Interviewer: The target is a DUF1871 domain-containing protein from Bacillales: MNEFSIVKEVIDAWDPFNLLAIHCPDDEYDEEIKDIVEILPKVNSAGELAIEINKIMYKAFEEDFKKSMDCLKIGERMLILFN

The starting binder is a nanobody, numbered sequentially along its chain: QVQLVESGGGLVQAGGSLRLSCVVSGSFSDDYILGWYRQAPGKQRELVAAIDDDDETLYVDSVKGRFTISKDNAKKTVYLQMNSLKPEDTADYFCNLADLGINHPSVWGQGTQVTVSS

Here is the predicted structure of the unmutated complex.
């Protein structure tokens, strides 16, 4: 399974803006997923990954988005799945 | 440069308590995550608990209710209070700072050993 698919499974299940649950297109988060895949080899902890995910989501949606602990939980899951 | 120094590890009987400390030296931003991780022999390093700049916390299920993370901003120190210790908590415990102002990588301490005897 490639990195994009693993990250997509985690991000789409999380659905932090409830967009997939209200029937937005399946690819609603795909640009952010691509950005997360690009930073994965550059991080060395779940905390660092969480900060990067939070930044990517804030930039993309420009909502009041601070979900550091949610980002930590899904970031840890991603790191486990890439093991 | 930022450095992290852990202390407080040691040998303790099952059911006992220990308090770990991690002192952060140097400058870091107002947007960060401080975390405790552990690595048992033959296992990968895993998250144990984390606290952010807003004092929001996360615990892994295996330690929830037994471990408490806290910080003292004036002393630039993060703590892990470990109660009701079990032999499976035996590991090297590492502190990590992930800071929005640091590009990559985050910063690790050198670790402190916790050994829980039955």
């Amino acid at each position: 399974m490639n990195e994009f698919s693993i990250v997509k499974e985690v991000i789409d299940a999380w659905d932090p803006f409830n967009l997939l649950a209200i029937h937005c297109p399946d690819d609603e988060y795909d640009e952010e997923i691509k950005d997360i895949v690009e930073i994965l080899p550059k991080v060395n902890s779940a905390g660092e990954l969480a900060i990067e995910i939070n930044k990517i989501m804030y930039k993309a949606f420009e909502e009041d988005f601070k979900k550091s602990m949610d980002c930590l939980k899904i970031g840890e899951r991603m790191l486990i799945l890439f093991n | 440069q930022v450095q992290l120094v852990e202390s407080g590890g040691g040998l303790v009987q099952a059911g006992g308590s220990l308090r770990l400390s991690c002192v952060v030296s140097g400058s870091f931003s107002d947007d960060y995550i401080l975390g405790w991780y552990r690595q048992a022999p033959g296992k990968q390093r895993e998250l144990v608990a984390a606290i952010d700049d807003d004092d929001e916390t996360l615990y892994v299920d295996s330690v929830k209710g037994r471990f408490t993370i806290s910080k003292d901003n004036a002393k630039k120190t993060v703590y892990l209070q470990m109660n009701s210790l079990k032999p499976e908590d035996t590991a090297d415990y590492f502190c990590n700072l992930a800071d929005l102002g640091i590009n990559h990588p985050s910063v690790w301490g050198q670790g402190t050993q916790v050994t829980v005897s039955s």

No binder here has been made or tested; all structures and binding effects are predictions.

For the first trial, does Pro105Ile make the nanobody bind better or worse than the starting design, our reference?

Designer: Neither; predicted binding is about the same. In the binder's CDR3 loop, Pro105 only grazes target Asn44 and Glu48, and isoleucine only grazes target Ile51. Contacts come and go elsewhere with no net benefit, so proline stays.

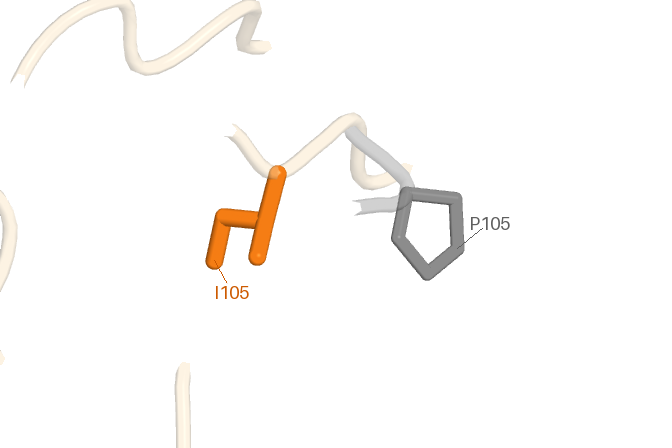
Pro105Ile, with the old binder laid onto the new pose, the old side chain gray and the new orange; target residues, otherwise blue, are too distant to draw. These views use one predicted model apiece and draw its polar contacts as dashes; the description keeps to bonds found in a majority of the models.

Interviewer: Would you estimate that Ile33Val improves, impairs or maintains binding?

Designer: It likely impairs it severely. Ile33, in CDR1, rests against target Ile51, Ser68 and Met69, and with valine the binder has no reliable predicted placement. Valine is just one carbon smaller, which suggests that this largely nonpolar patch needs isoleucine's full reach. The reference keeps Ile33.

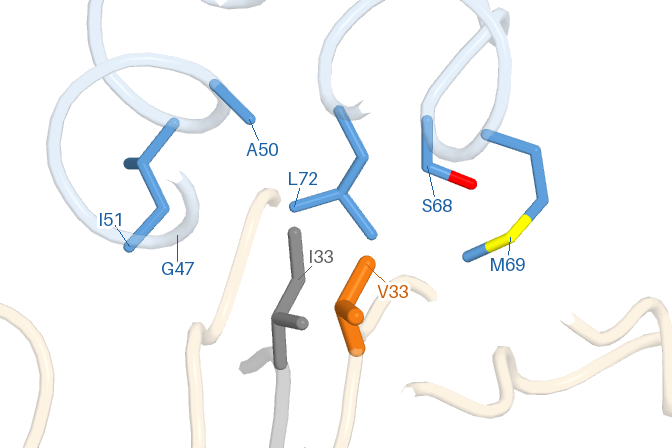
Ile33Val beside target Gly47, Ala50, Ile51, Ser68, Met69 and Leu72.

Interviewer: How would binding shift with Ile33Leu/Ala50Arg?

Designer: It would probably weaken sharply, and no dependable complex is predicted. Leucine changes the branching of the side chain that meets target Ile51, Ser68 and Met69. In CDR2, arginine puts a long, charged group where alanine just brushes target Met69 and Leu72. Either could spoil the fit, and neither is kept.

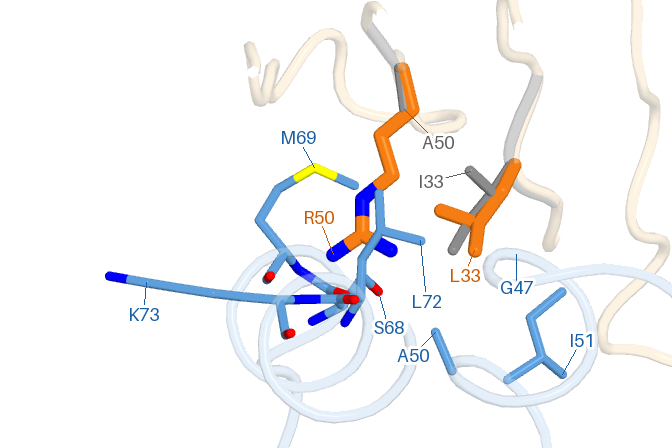
Ile33Leu/Ala50Arg laid onto the earlier pose, near target Ile51, Ser68, Met69, Leu72 and Lys73.

Interviewer: I'm thinking about Asp31Asn. Is it worth it?

Designer: Probably not; binding is predicted to fall steeply. Asp31, in CDR1, only skims target Lys66, yet the variant cannot be placed with confidence. Asparagine is similar in size but neutral, so lost attraction to the lysine may contribute, though such a faint contact hardly explains the size of the drop. Aspartate stays.

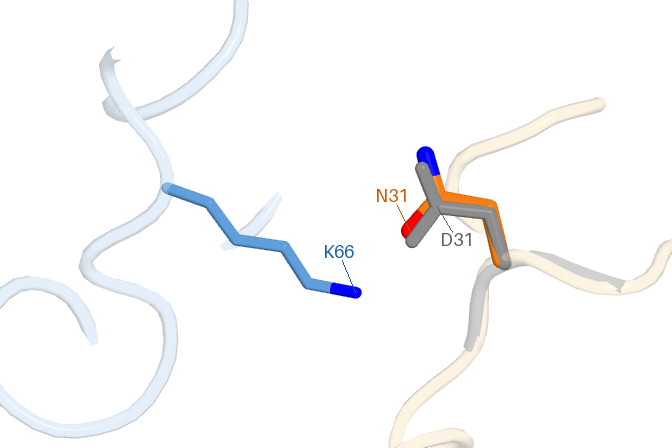
Asp31Asn laid onto the earlier pose, with target Lys66.

Interviewer: Is Leu100Phe worse at binding than the reference?

Designer: No, it is predicted to be better. Leu100, in CDR3, lies against target Ile51 and Lys55. Phenylalanine keeps Ile51 and trades Lys55 for the target's Ala50, Asn54 and Ser68, while binder Asp31 gains a hydrogen bond to that serine. The broad ring seems to cover this helical surface more fully, outweighing binder Ser106's lost packing against target Glu48. This variant becomes the reference.

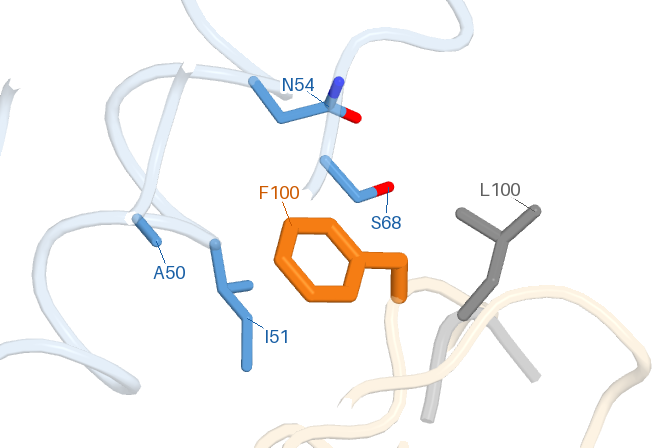
Leu100Phe, with the old binder laid onto the new pose, among target Ala50, Ile51, Asn54 and Ser68.

Interviewer: I'm deciding whether to order Thr57Lys. Does it bind better or worse?

Designer: Neither, according to the prediction. This CDR2 position makes only glancing contact with target Met69 as either threonine or lysine. The added charge finds no partner, and the reference is unchanged.

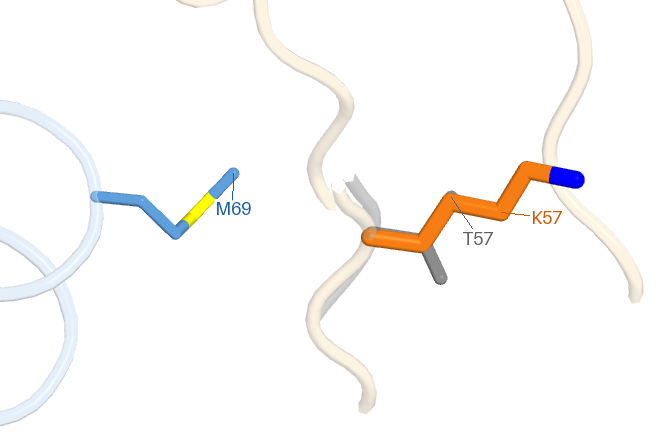
Thr57Lys beside target Met69.

Interviewer: Does Leu58Phe improve, impair or maintain binding?

Designer: It likely improves it. Leu58, in CDR2, contacts target Met69, Leu72 and Lys73, whereas phenylalanine sits farther along that helix, on Lys73 and Glu76. Their side chains have nonpolar stems that a flat ring can lie against. The gain may also come from other binder residues: Leu47 now reaches target Ala46, and Glu56 meets target Met69 and forms a salt bridge with Lys73. Phe58 joins Phe100 in the reference.

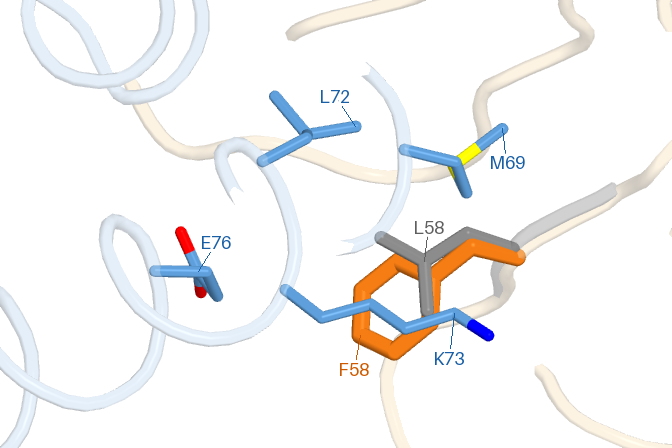
Leu58Phe with target Met69, Leu72, Lys73 and Glu76.

Interviewer: What happens to binding if the nanobody takes on Asp99Arg/Ser106Tyr?

Designer: It would likely weaken a great deal. Both sit in CDR3, where position 99 grazes target Ile51 before and after. Ser106 hardly engages the target in this reference, while tyrosine hydrogen-bonds to target Ser45 and the Glu48 backbone and presses against Gly47, Glu48 and Ile51. However, binder Asp31 loses a salt bridge it now has with target Lys66, and binder Ala98 leaves target Gly47. The bulk or the charge reversal may unsettle the wider fit. Both substitutions are dropped.

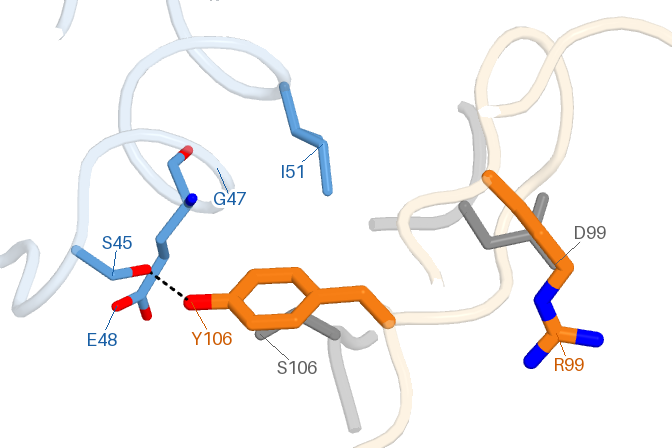
Asp99Arg/Ser106Tyr with target Ser45, Gly47, Glu48 and Ile51.

Interviewer: Is Asp31Ser worth making?

Designer: Probably not; weaker binding is expected. The reference's Asp31 leans on target Lys66, pairs with its charge and hydrogen-bonds to target Ser68. The shorter, neutral serine merely brushes Ser68. Binder Asp53 and Asp54 also lose their salt bridges to Lys66, and binder Ile33 loses target Met69. Asp31 may therefore help hold this whole region in place, and it stays.

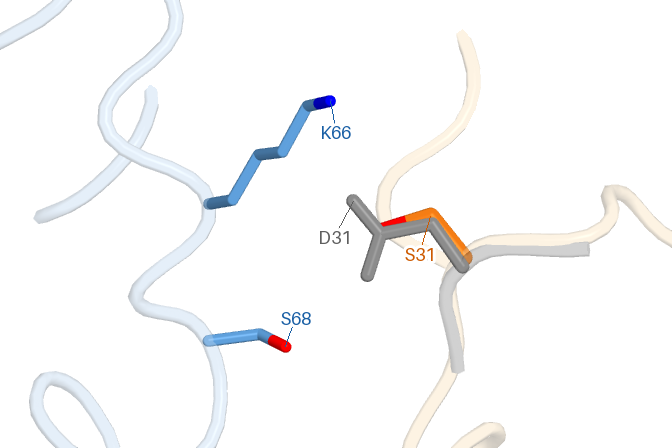
Asp31Ser with target Lys66 and Ser68.

Interviewer: Does Asp52Glu/Phe58Pro bind worse than the reference?

Designer: Yes, it is predicted to be far worse, with no trustworthy bound arrangement. In CDR2, Asp52 sits against target Met69, and Phe58 against target Lys73 and Glu76. Glutamate lengthens the first side chain, while proline removes the aromatic ring and restricts the backbone. The trial cannot separate those effects, and neither substitution goes forward.

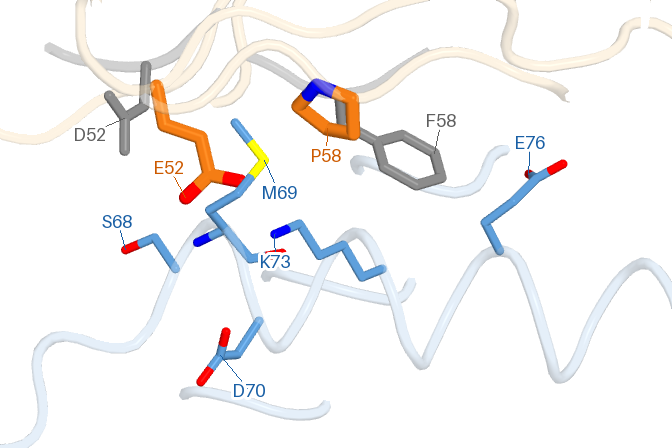
Asp52Glu/Phe58Pro laid onto the earlier pose, with target Ser68, Met69, Asp70, Lys73 and Glu76.

Interviewer: If I order His104Pro/Pro105Tyr, should I expect better or worse binding?

Designer: Better; predicted binding improves. Neither original CDR3 residue holds a steady target contact in the reference. The new Pro104 settles against target Ile51 and Lys55, while Tyr105 only skims Ile51, and binder Ala98 loses target Gly47. Proline's compact, rigid ring may both supply nonpolar surface and shape the loop, but the gain belongs to the pair. Both enter the reference.

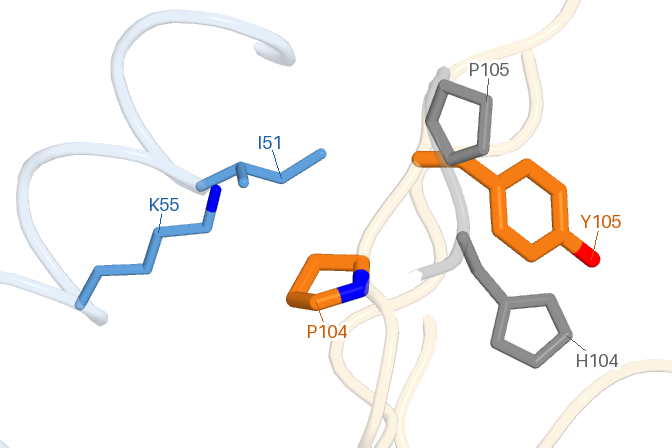
His104Pro/Pro105Tyr with target Ile51 and Lys55.

Interviewer: What is your estimate for Asp54Glu: improved, impaired or maintained?

Designer: Binding is likely maintained. Asp54, in CDR2, forms a salt bridge with target Lys66, whereas the longer glutamate simply rests against it. Other acidic binder residues lie near that lysine, which may make this particular bridge dispensable. The reference keeps aspartate.

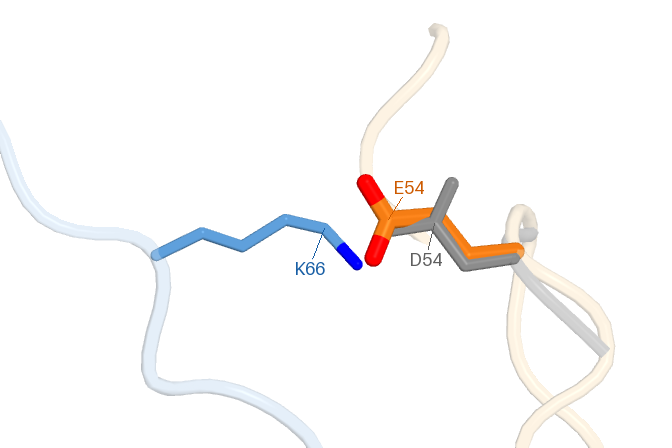
Asp54Glu beside target Lys66.

Interviewer: How would Asp31Gly/Phe58Met shift binding?

Designer: It would likely weaken. Glycine gives up Asp31's contact with target Lys66 and its hydrogen bond to target Ser68, and binder Asp53 loses its bridge to Lys66. Methionine retains the ring's target partners, Lys73 and Glu76, and adds Leu72. The earlier trials at position 31 make glycine the likelier cause, but methionine's own effect is unknown. Neither is adopted.

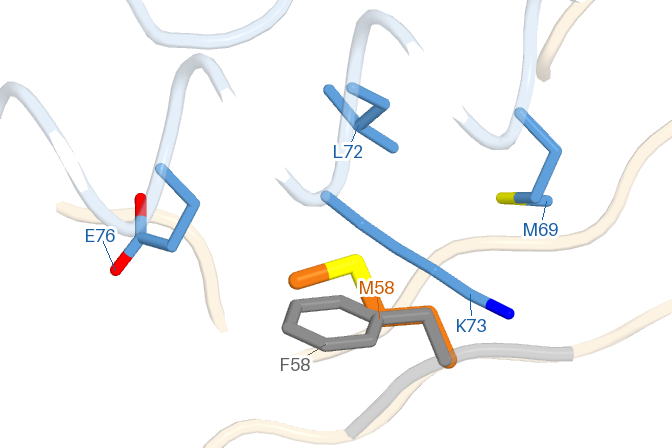
The Phe58Met substitution with target Met69, Leu72, Lys73 and Glu76.

Interviewer: Would Thr57Ile be worthwhile?

Designer: Not for binding; no change is expected. Threonine here lightly touches target Lys73, and isoleucine lightly touches target Met69. The extra nonpolar surface seems to go largely unused, so threonine remains.

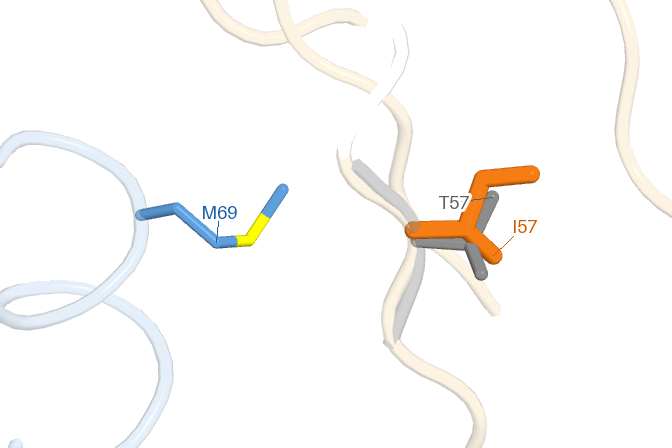
Thr57Ile beside target Met69.

Interviewer: Is Phe100Trp a worse binder than the reference?

Designer: Yes, much worse in the prediction. Tryptophan meets the same target residues as phenylalanine: Ala50, Ile51, Asn54 and Ser68. But binder Asp31 loses its hold on target Lys66 and Ser68, and binder Ile33 loses target Met69. The larger ring may push CDR1 away from the surface. Phe100 is retained.

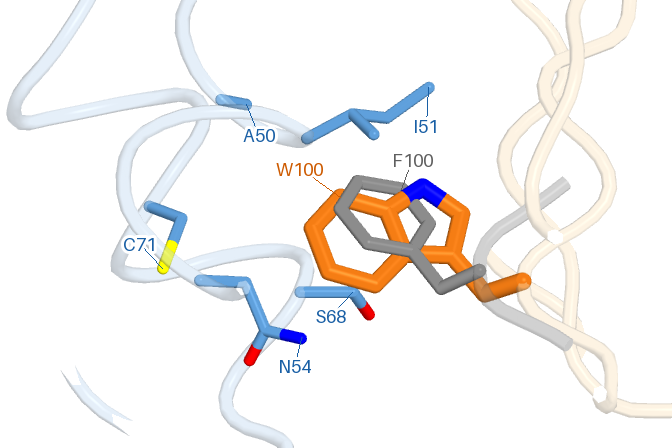
Phe100Trp among target Ala50, Ile51, Asn54, Ser68 and Cys71.

Interviewer: Suppose I order Thr57Tyr. Does it bind better or worse?

Designer: Neither; computed binding is about the same. A faint contact with target Lys73 gives way to an equally faint one with target Met69. As with lysine and isoleucine, the side chain seems too peripheral to matter, and the reference stands.

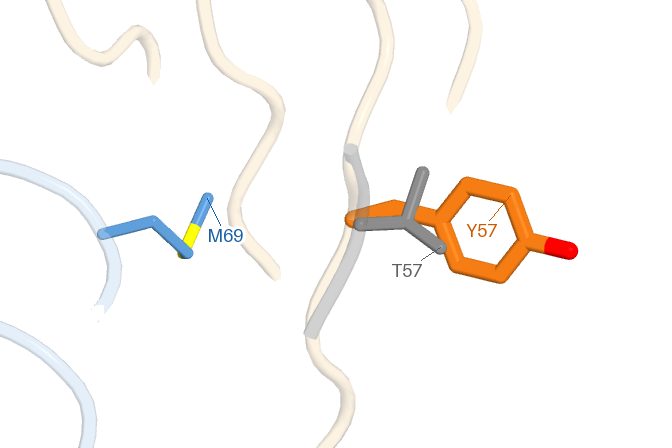
Thr57Tyr beside target Met69.

Interviewer: Which design is best overall?

Designer: The one carrying Leu58Phe/Leu100Phe/His104Pro/Pro105Tyr. It is predicted to bind far better than the start, with moderate confidence in the modelled interface. Its sequence is: QVQLVESGGGLVQAGGSLRLSCVVSGSFSDDYILGWYRQAPGKQRELVAAIDDDDETFYVDSVKGRFTISKDNAKKTVYLQMNSLKPEDTADYFCNLADFGINPYSVWGQGTQVTVSS

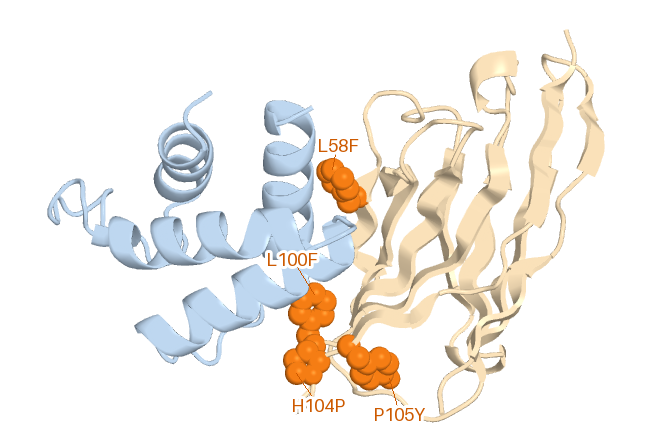
The whole final complex, with the target pale blue, the binder pale orange and the side chains that differ from the start as orange spheres.

Interviewer: What does this target want from a binder?

Designer: The predictions favor closely fitted nonpolar side chains against its helices. That means phenylalanine at binder position 100 over target Ala50, Ile51, Asn54 and Ser68, another at 58 along target Lys73 and Glu76, and isoleucine at 33 against target Ser68, Met69 and Leu72. They also favor the binder pair Pro104 and Tyr105, with the proline on target Ile51 and Lys55. The binder's framework adds contacts through Tyr37, Leu47 and Trp108, which no trial varies.

Around that packing, the predictions favor acidic partners for the target's lysines. Binder Asp31 meets target Lys66 and Ser68, binder aspartates 52 to 54 form salt bridges with Lys66, and binder Glu56 pairs with target Lys73. Position 54 tolerates glutamate, and 57 accepts varied side chains without gain.

They argue against neutral replacements for Asp31, valine at 33 and tryptophan at 100, as well as the pairs Ile33Leu/Ala50Arg, Asp52Glu/Phe58Pro and Asp99Arg/Ser106Tyr. Added bulk appears to help only when the contacts around target Lys66, Ser68 and Met69 survive it.